# Reading a nanobody interface on a heavy-metal-associated protein

The target was a heavy-metal-associated domain-containing protein from Lachnospiraceae, possibly one domain of a larger chain.

Target sequence: MGKGLKMTTYMIAGLLFVFCGYVLYNYVRKLRRGDSCCTEGEAPIKKVRVADRNKANYPYQVTLRIEGMTCANCALRVENGLNSLPGAYAQVDLGQHLAKVLCKEAPDIMTLKKAVRDAGYIVVEVKDTEK

Starting nanobody: EVQLLESGGGLVQPGGSLRLSCAASGRTDDLYAMGWFRQAPGKGREFVATINLTFDRTYYGDSVKGRFTISRDNSKNTAYLQMNSLRAEDTAVYYCAAGEGPFRNIREDGNYDYWGQGTQVTVSS

In silico complex, binder last:
């Protein structure tokens, strides 16, 4: 009677120890990845694909400096917002906090700023870049 | 996906030069960077050089700065690593790497999605 109960206690304690270790390991891995701004457990954000991927067809370009992008999903939200604009092909460099926007027509800076703001971020500088 | 074809390795005397090439094929329009890492026997993988394809910026490891030059052709499909003033400590397998970004730190090998098979560079008299 008591040996069977002791055995069950050890099995439950072992399972709890393994579970707690697994939970702690996952928590530490999560902290080390630095993905706190993207806490939803869903799949990664999908890239918006630009229809005309030939960059030579985009004679204008603008470089935007953007504050608040701290993770890859943050950068993808901004990139997707810009790539949803007609005639725009954007790539974001998270490490430099820059977005390069290629445009088929002369860029409307206010429209670009709005797309970034709608993604949840702020353009703090518009840099002149000749194409 | 993206496939990387490496060429240009070999045996060279100290002070000599080599030029490595890495040609990318497949879906290359989404690449944000191409570069090289190297691994000497018994050592970890070391950052050598990379070029940011979006902004045409070059980055070099401290041990190769001033001696190696990374560049690309106008089609953006091929990167070149010009290695000058080679030393015995440059002996390693050189791996071409390419990544789709966005990158937090372009020098970190974990940011690169595609890797070549490696080419041996040996600097010996």
């Amino acid at each position: 009677m008591g040996k069977g109960l002791k055995m069950t206690t050890y099995m439950i304690a072992g399972l709890l120890f393994v579970f707690c270790g697994y939970v702690l390991y996952n928590y530490v891995r999560k902290l080390r990845r630095g993905d706190s701004c993207c806490t939803e457990g869903e799949a990664p954000i999908k890239k918006v694909r630009v229809a005309d991927r030939n960059k030579a067809n985009y004679p204008y370009q603008v470089t935007l400096r953007i504050e608040g992008m701290t993770c890859a999903n943050c950068a993808l939200r901004v990139e997707n917002g810009l790539n949803s604009l007609p005639g725009a092909y954007a790539q974001v460099d998270l490490g430099q906090h820059l977005a390069k926007v290629l445009c088929k027509e002369a860029p409307d800076i206010m429209t670009l700023k709005k797309a970034v703001r709608d993604a949840g971020y702020i353009v703090v500088e518009v840099k002149d870049t000749e194409k | 996906e993206v496939q990387l074809l490496e060429s240009g390795g070999g045996l060279v005397q100290p002070g000599g030069s080599l030029r490595l090439s890495c040609a990318a094929s497949g879906r290359t329009d989404d690449l944000y960077a191409m570069g090289w890492f190297r691994q000497a026997p018994g050592k970890g993988r070391e950052f050598v050089a990379t070029i940011n394809l979006t902004f045409d910026r070059t980055y070099y490891g401290d041990s190769v700065k001033g001696r190696f030059t990374i560049s690309r052709d106008n089609s953006k499909n091929t990167a070149y690593l010009q290695m000058n003033s080679l030393r015995a400590e440059d002996t390693a397998v050189y791996y071409c790497a390419a990544g789709e970004g966005p990158f937090r730190n372009i020098r970190e090998d974990g940011n690169y999605d595609y890797w070549g098979q490696g080419t041996q560079v040996t600097v010996s008299s």

The target's site combined basic loop residues (Lys47, Arg49, Arg53), a helix face (Ala72, Ala75, Leu76, Glu79) and a stretch from Gln91 to Lys100 that included strands. Numbering is sequential along each chain, not an antibody scheme. All structures and binding changes were predicted computationally, and none was confirmed by measurement.

## 1. T54D and F103Y

The binder's Thr54, in CDR2, nestled against target Gln91 and Lys100, hydrogen-bonding to both. Phe103, in CDR3, paired backbones with target Gly95. Introducing both changes gave a predicted decline in binding. The mutant had no reliable placement on the target, and neither change could be blamed alone.

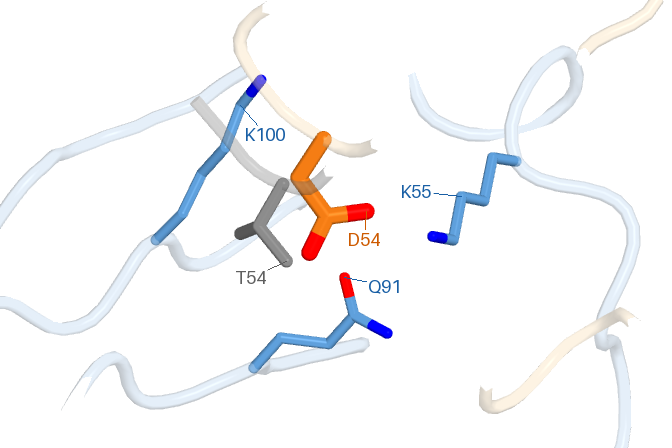
T54D overlaid on the earlier pose, with the old side chain gray, the new one orange, and target Lys55, Gln91 and Lys100 blue. Here and below, any dashes link polar atoms that lie close in one sampled model; the discussion ignores those that don't recur across predictions.

## 2. D30F and Y32N

In CDR1, Asp30 formed salt bridges with target Arg49 and Arg53, while Tyr32 hydrogen-bonded to target Glu79 and leaned on Gln91. As I read the prediction, this pair was a loss for binding. No convincing complex emerged. Removing an acid beside the arginines may have contributed, as may shrinking the tyrosine.

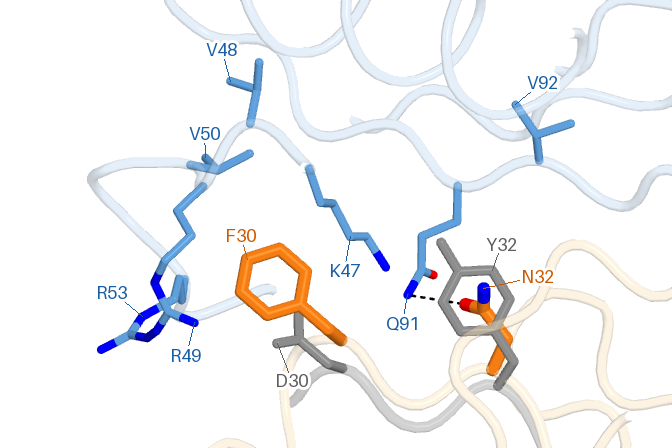
D30F and Y32N near target Lys47, Arg49, Arg53 and Gln91.

## 3. N111D

Asn111, in CDR3, had no lasting contact with the target. The takeaway for N111D was that predicted binding deteriorated. The mutant's placement was uncertain, and the contacts offered no explanation.

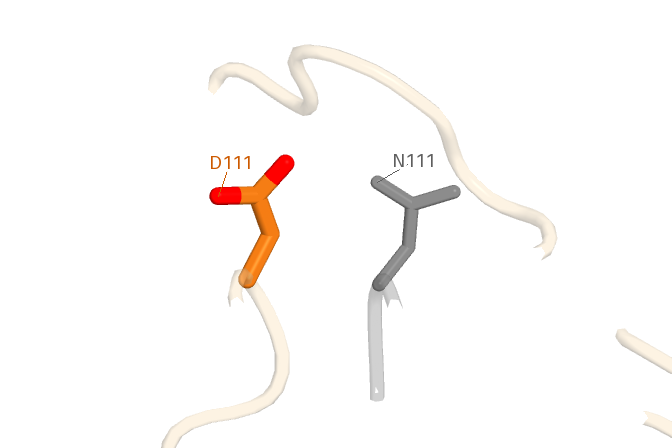
N111D, with no target residue close enough to draw.

## 4. R57N

Arg57, in CDR2, lay against target Gln96 and hydrogen-bonded to it. The model said R57N weakened the interface. It found no dependable binding mode, perhaps because asparagine was too short to reach Gln96.

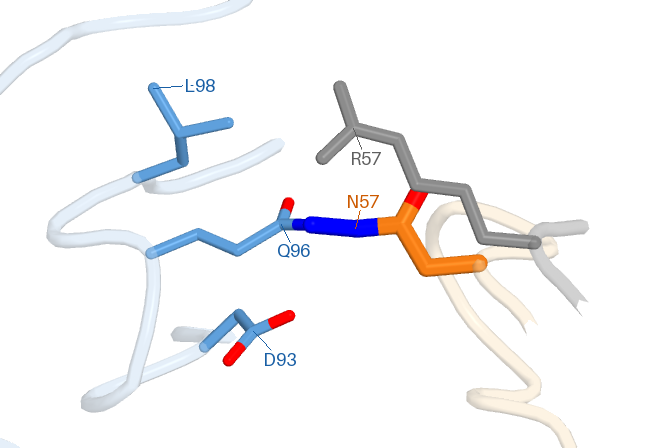
R57N near target Asp93, Gln96 and Leu98.

## 5. D29L and Y59W

Asp29, in CDR1, only grazed target Arg53, Lys55, Tyr89 and Gln91, and Tyr59, in CDR2, brushed target Gln96. Next to the incumbent, still the starting design, this mutant was predicted to bind worse. Its position was unresolved. Lost charge near basic residues or added bulk could have mattered.

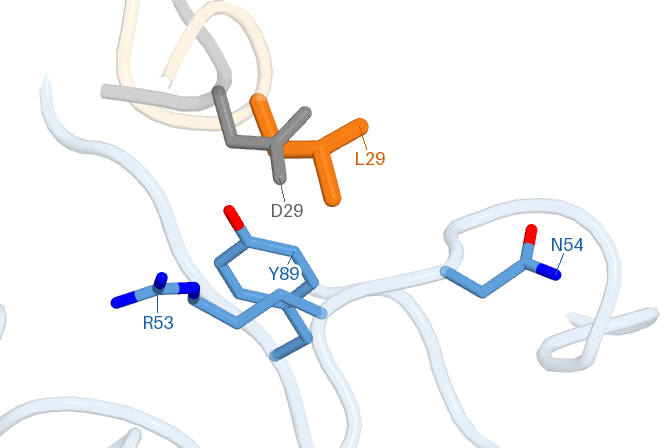
D29L near target Arg53, Asn54 and Tyr89.

## 6. L31Q and G101S

Leu31, in CDR1, scarcely reached target Gln91, and Gly101, in CDR3, had no consistent partner. The predicted effect on affinity was strongly beneficial, and this mutant became the incumbent.

The binder's Gln31 made a backbone hydrogen bond to target Gln91, while Ser101 remained unpartnered. Elsewhere, binder Tyr32 settled against target Glu79, and binder Thr54 against target Asp93. The loops may have seated better, but the two changes could not be separated.

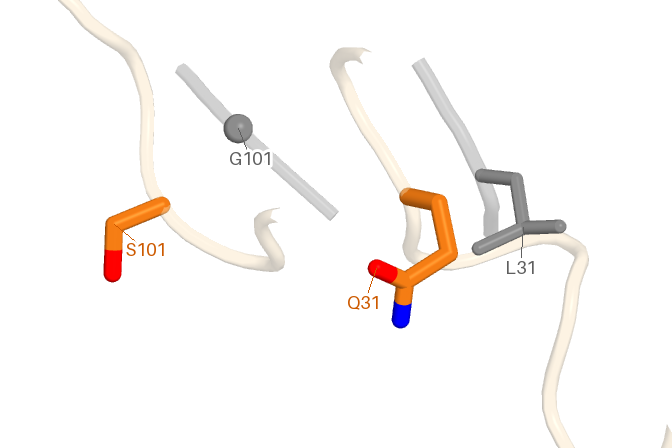
L31Q and G101S, with no target residue within drawing range.

## 7. P102R and E108V

In CDR3, Pro102 rested on target Ala75, Leu76 and Leu94, whereas Glu108 had no regular contact. Introducing the pair brought a steep decline in predicted binding. No clear docking remained. A long, charged arginine probably suited that nonpolar patch poorly, though E108V may have contributed.

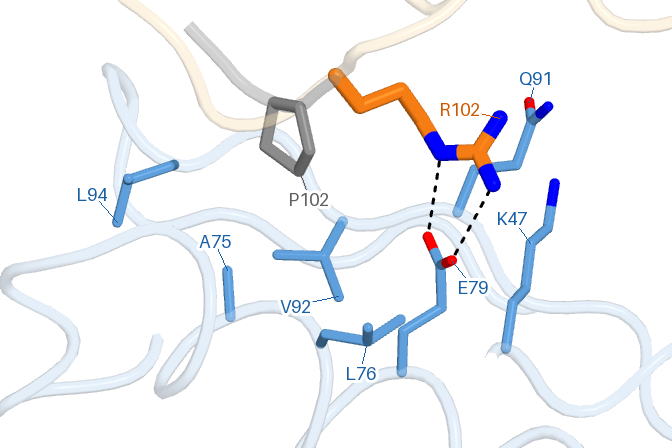
P102R near target Ala75, Leu76, Glu79 and Leu94.

## 8. R57A and P102N

The binder's Arg57 lay against target Gln96, and its Pro102 covered the nonpolar patch. To my eye, the prediction marked a heavy loss for binding. The mutant could not be placed reliably. Both changes replaced a contacting side chain, so either could have been responsible.

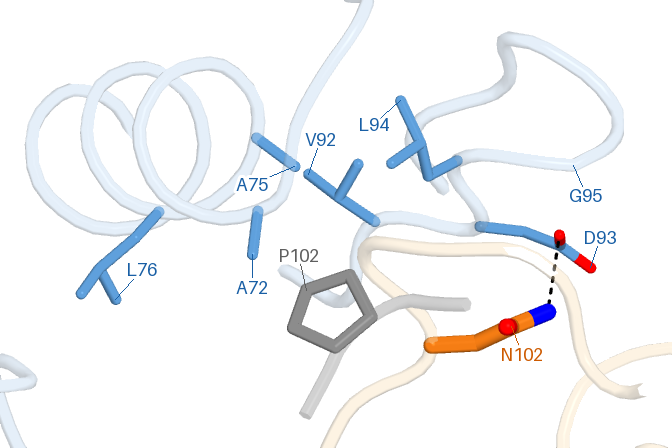
P102N near target Ala72, Ala75, Leu76 and Leu94.

## 9. F103I

In the incumbent, CDR3's Phe103 only skimmed target Leu94 and Gly95. The takeaway here was that predicted binding improved, and F103I was carried forward.

The binder's Ile103 restored the backbone hydrogen bond with target Gly95, and its neighbor Pro102 reached target Ala72. A beta-branched side chain favors an extended backbone, which may have aligned the loop for this pairing.

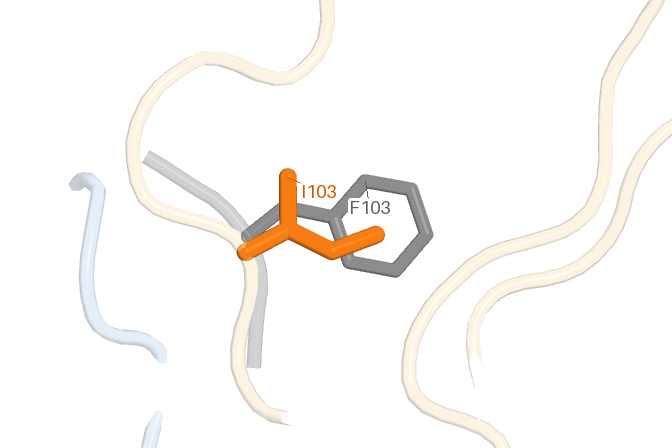
F103I, with no target residue near enough to show.

## 10. R104V

Arg104, in CDR3, sat against target Leu94. According to the model, R104V weakened the interface. Valine still touched Leu94, but binder Ile103 lost its bond to target Gly95. Arginine therefore seemed to help position the adjacent backbone.

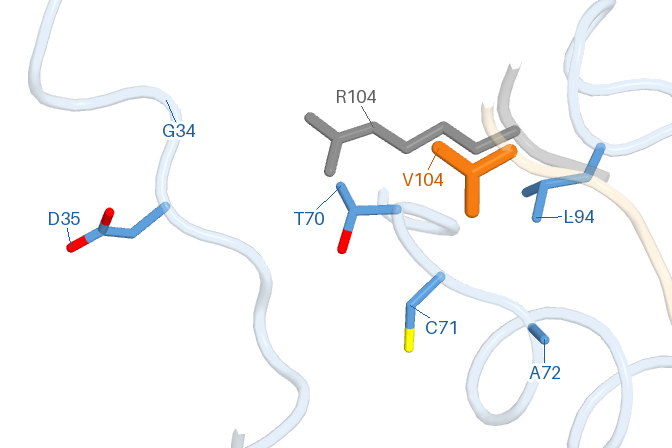
R104V near target Thr70, Cys71, Ala72 and Leu94.

## 11. N52A and T58P

In CDR2, Asn52 hydrogen-bonded to target Asp93, while Thr58 had no persistent contact. Next to the incumbent, this mutant was predicted to bind better, and both changes were kept.

The binder's Ala52 hardly met Asp93, but its Thr54 now pressed against target Val92 and hydrogen-bonded to that residue's backbone. A smaller side chain at 52, a stiffening proline at 58, or both may have let the loop fit more closely.

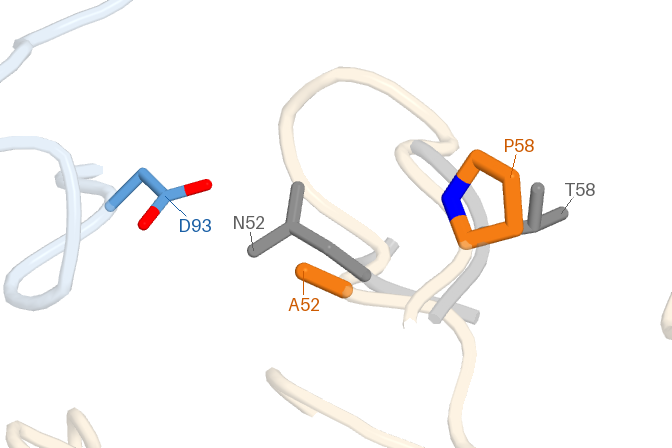
N52A and T58P with target Asp93.

## 12. P102N

The binder's Pro102 now contacted target Ala72, Ala75, Leu76 and Leu94. The expected effect of P102N on affinity was severely detrimental, and no credible complex formed. Unlike mutant 8, this one isolated the change, suggesting that proline's nonpolar ring, its rigidity, or both were important.

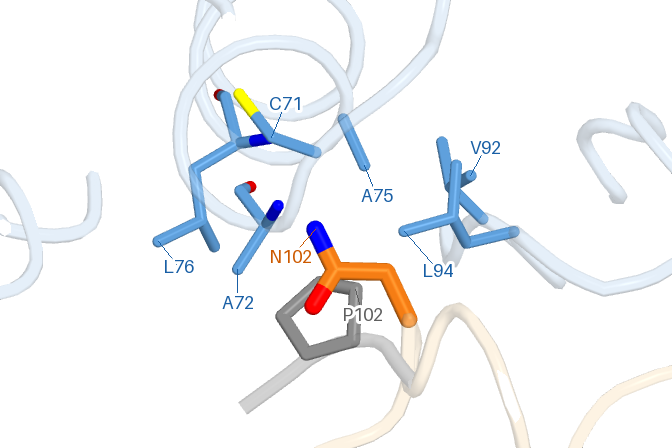
P102N overlaid on the earlier pose, near target Ala72, Ala75, Leu76 and Leu94.

## 13. Y32L and I103N

The binder's Tyr32 touched target Lys47, Glu79 and Gln91 and hydrogen-bonded to Glu79, while its Ile103 paired with target Gly95. Introducing these changes produced a sharp drop in predicted binding. The placement became uncertain. Leucine's side chain could not hydrogen-bond, and asparagine may have reshaped CDR3, but their shares were unknown.

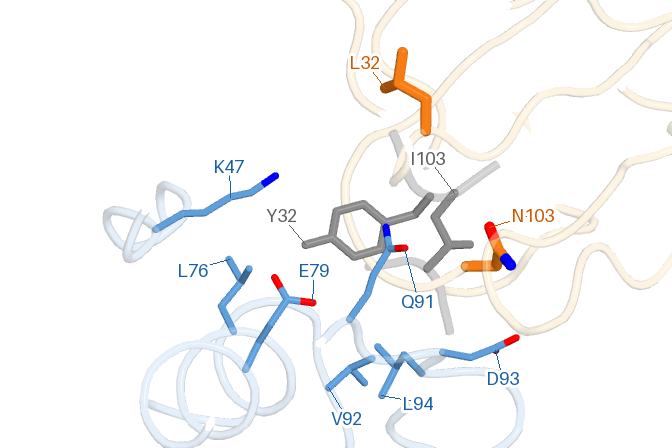
Y32L and I103N overlaid on the earlier pose, near target Lys47, Glu79, Gln91 and Leu94.

## 14. D29H and E100L

By now, CDR1's Asp29 formed salt bridges with target Arg49 and Arg53, and CDR3's Glu100 made a backbone hydrogen bond to target Lys47. As I saw it, this pair was a major predicted loss. No trustworthy arrangement appeared, plausibly because removing two acids reduced attraction to the basic loop.

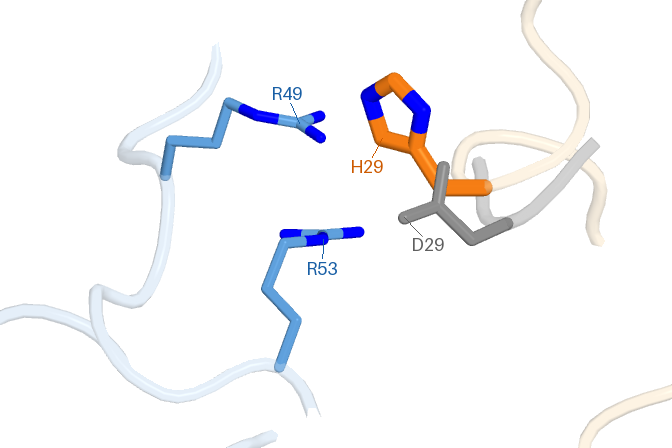
D29H overlaid on the earlier pose, near target Arg49 and Arg53.

## 15. D30Y and Y32H

The binder's Asp30 formed salt bridges with target Arg49 and Arg53 and a backbone hydrogen bond to Lys47. Its Tyr32 lay among target Lys47, Glu79 and Gln91. The takeaway was that predicted binding deteriorated greatly.

The new Tyr30 kept the backbone bond and leaned on Arg53, but could form no salt bridge. His32 retained the Glu79 hydrogen bond and Gln91 contact, with less packing overall. Elsewhere, binder Asp29 lost its bridge to target Arg49, and CDR3 lost its hold on target Ala72 and Gly95. Reduced charge pairing and a smaller ring at 32 may together have shifted the binder.

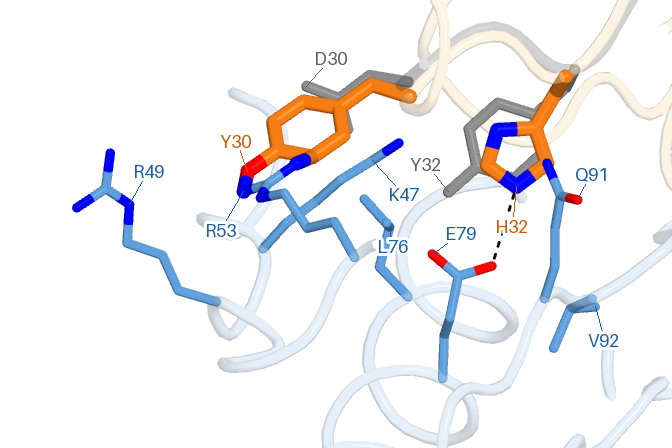
D30Y and Y32H near target Lys47, Arg49, Arg53, Glu79 and Gln91.

## What the target wants from a binder

The best design was mutant 11, carrying L31Q, N52A, T58P, G101S and F103I. It was predicted to bind far better than the start, with a confidently modelled interface.

Final sequence: EVQLLESGGGLVQPGGSLRLSCAASGRTDDQYAMGWFRQAPGKGREFVATIALTFDRPYYGDSVKGRFTISRDNSKNTAYLQMNSLRAEDTAVYYCAAGESPIRNIREDGNYDYWGQGTQVTVSS

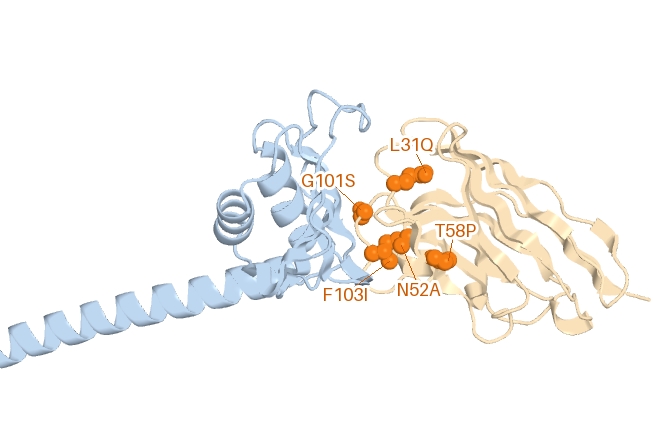
The final complex, with the target pale blue, the binder pale orange and the changed side chains as orange spheres.

In CDR1, the predictions favored acids at 29 and 30 facing the target's arginines, and tyrosine at 32 beside target Glu79. In CDR2, they favored a long polar arginine at 57 for target Gln96. The binder's small Thr54 and aromatic Phe55 covered the target's strands, although Thr54 was never changed alone and Phe55 went untested. In CDR3, they favored proline at 102 on the nonpolar patch, with isoleucine at 103 and arginine at 104 apparently supporting the backbone bond to target Gly95.

The binder's Gln31 with Ser101, and Ala52 with Pro58, were favored as pairs. The predictions argued against polar replacements at 102, shortening either Arg57 or Arg104, placing an acid at 111 and, less certainly, removing acids opposite the target's basic loop.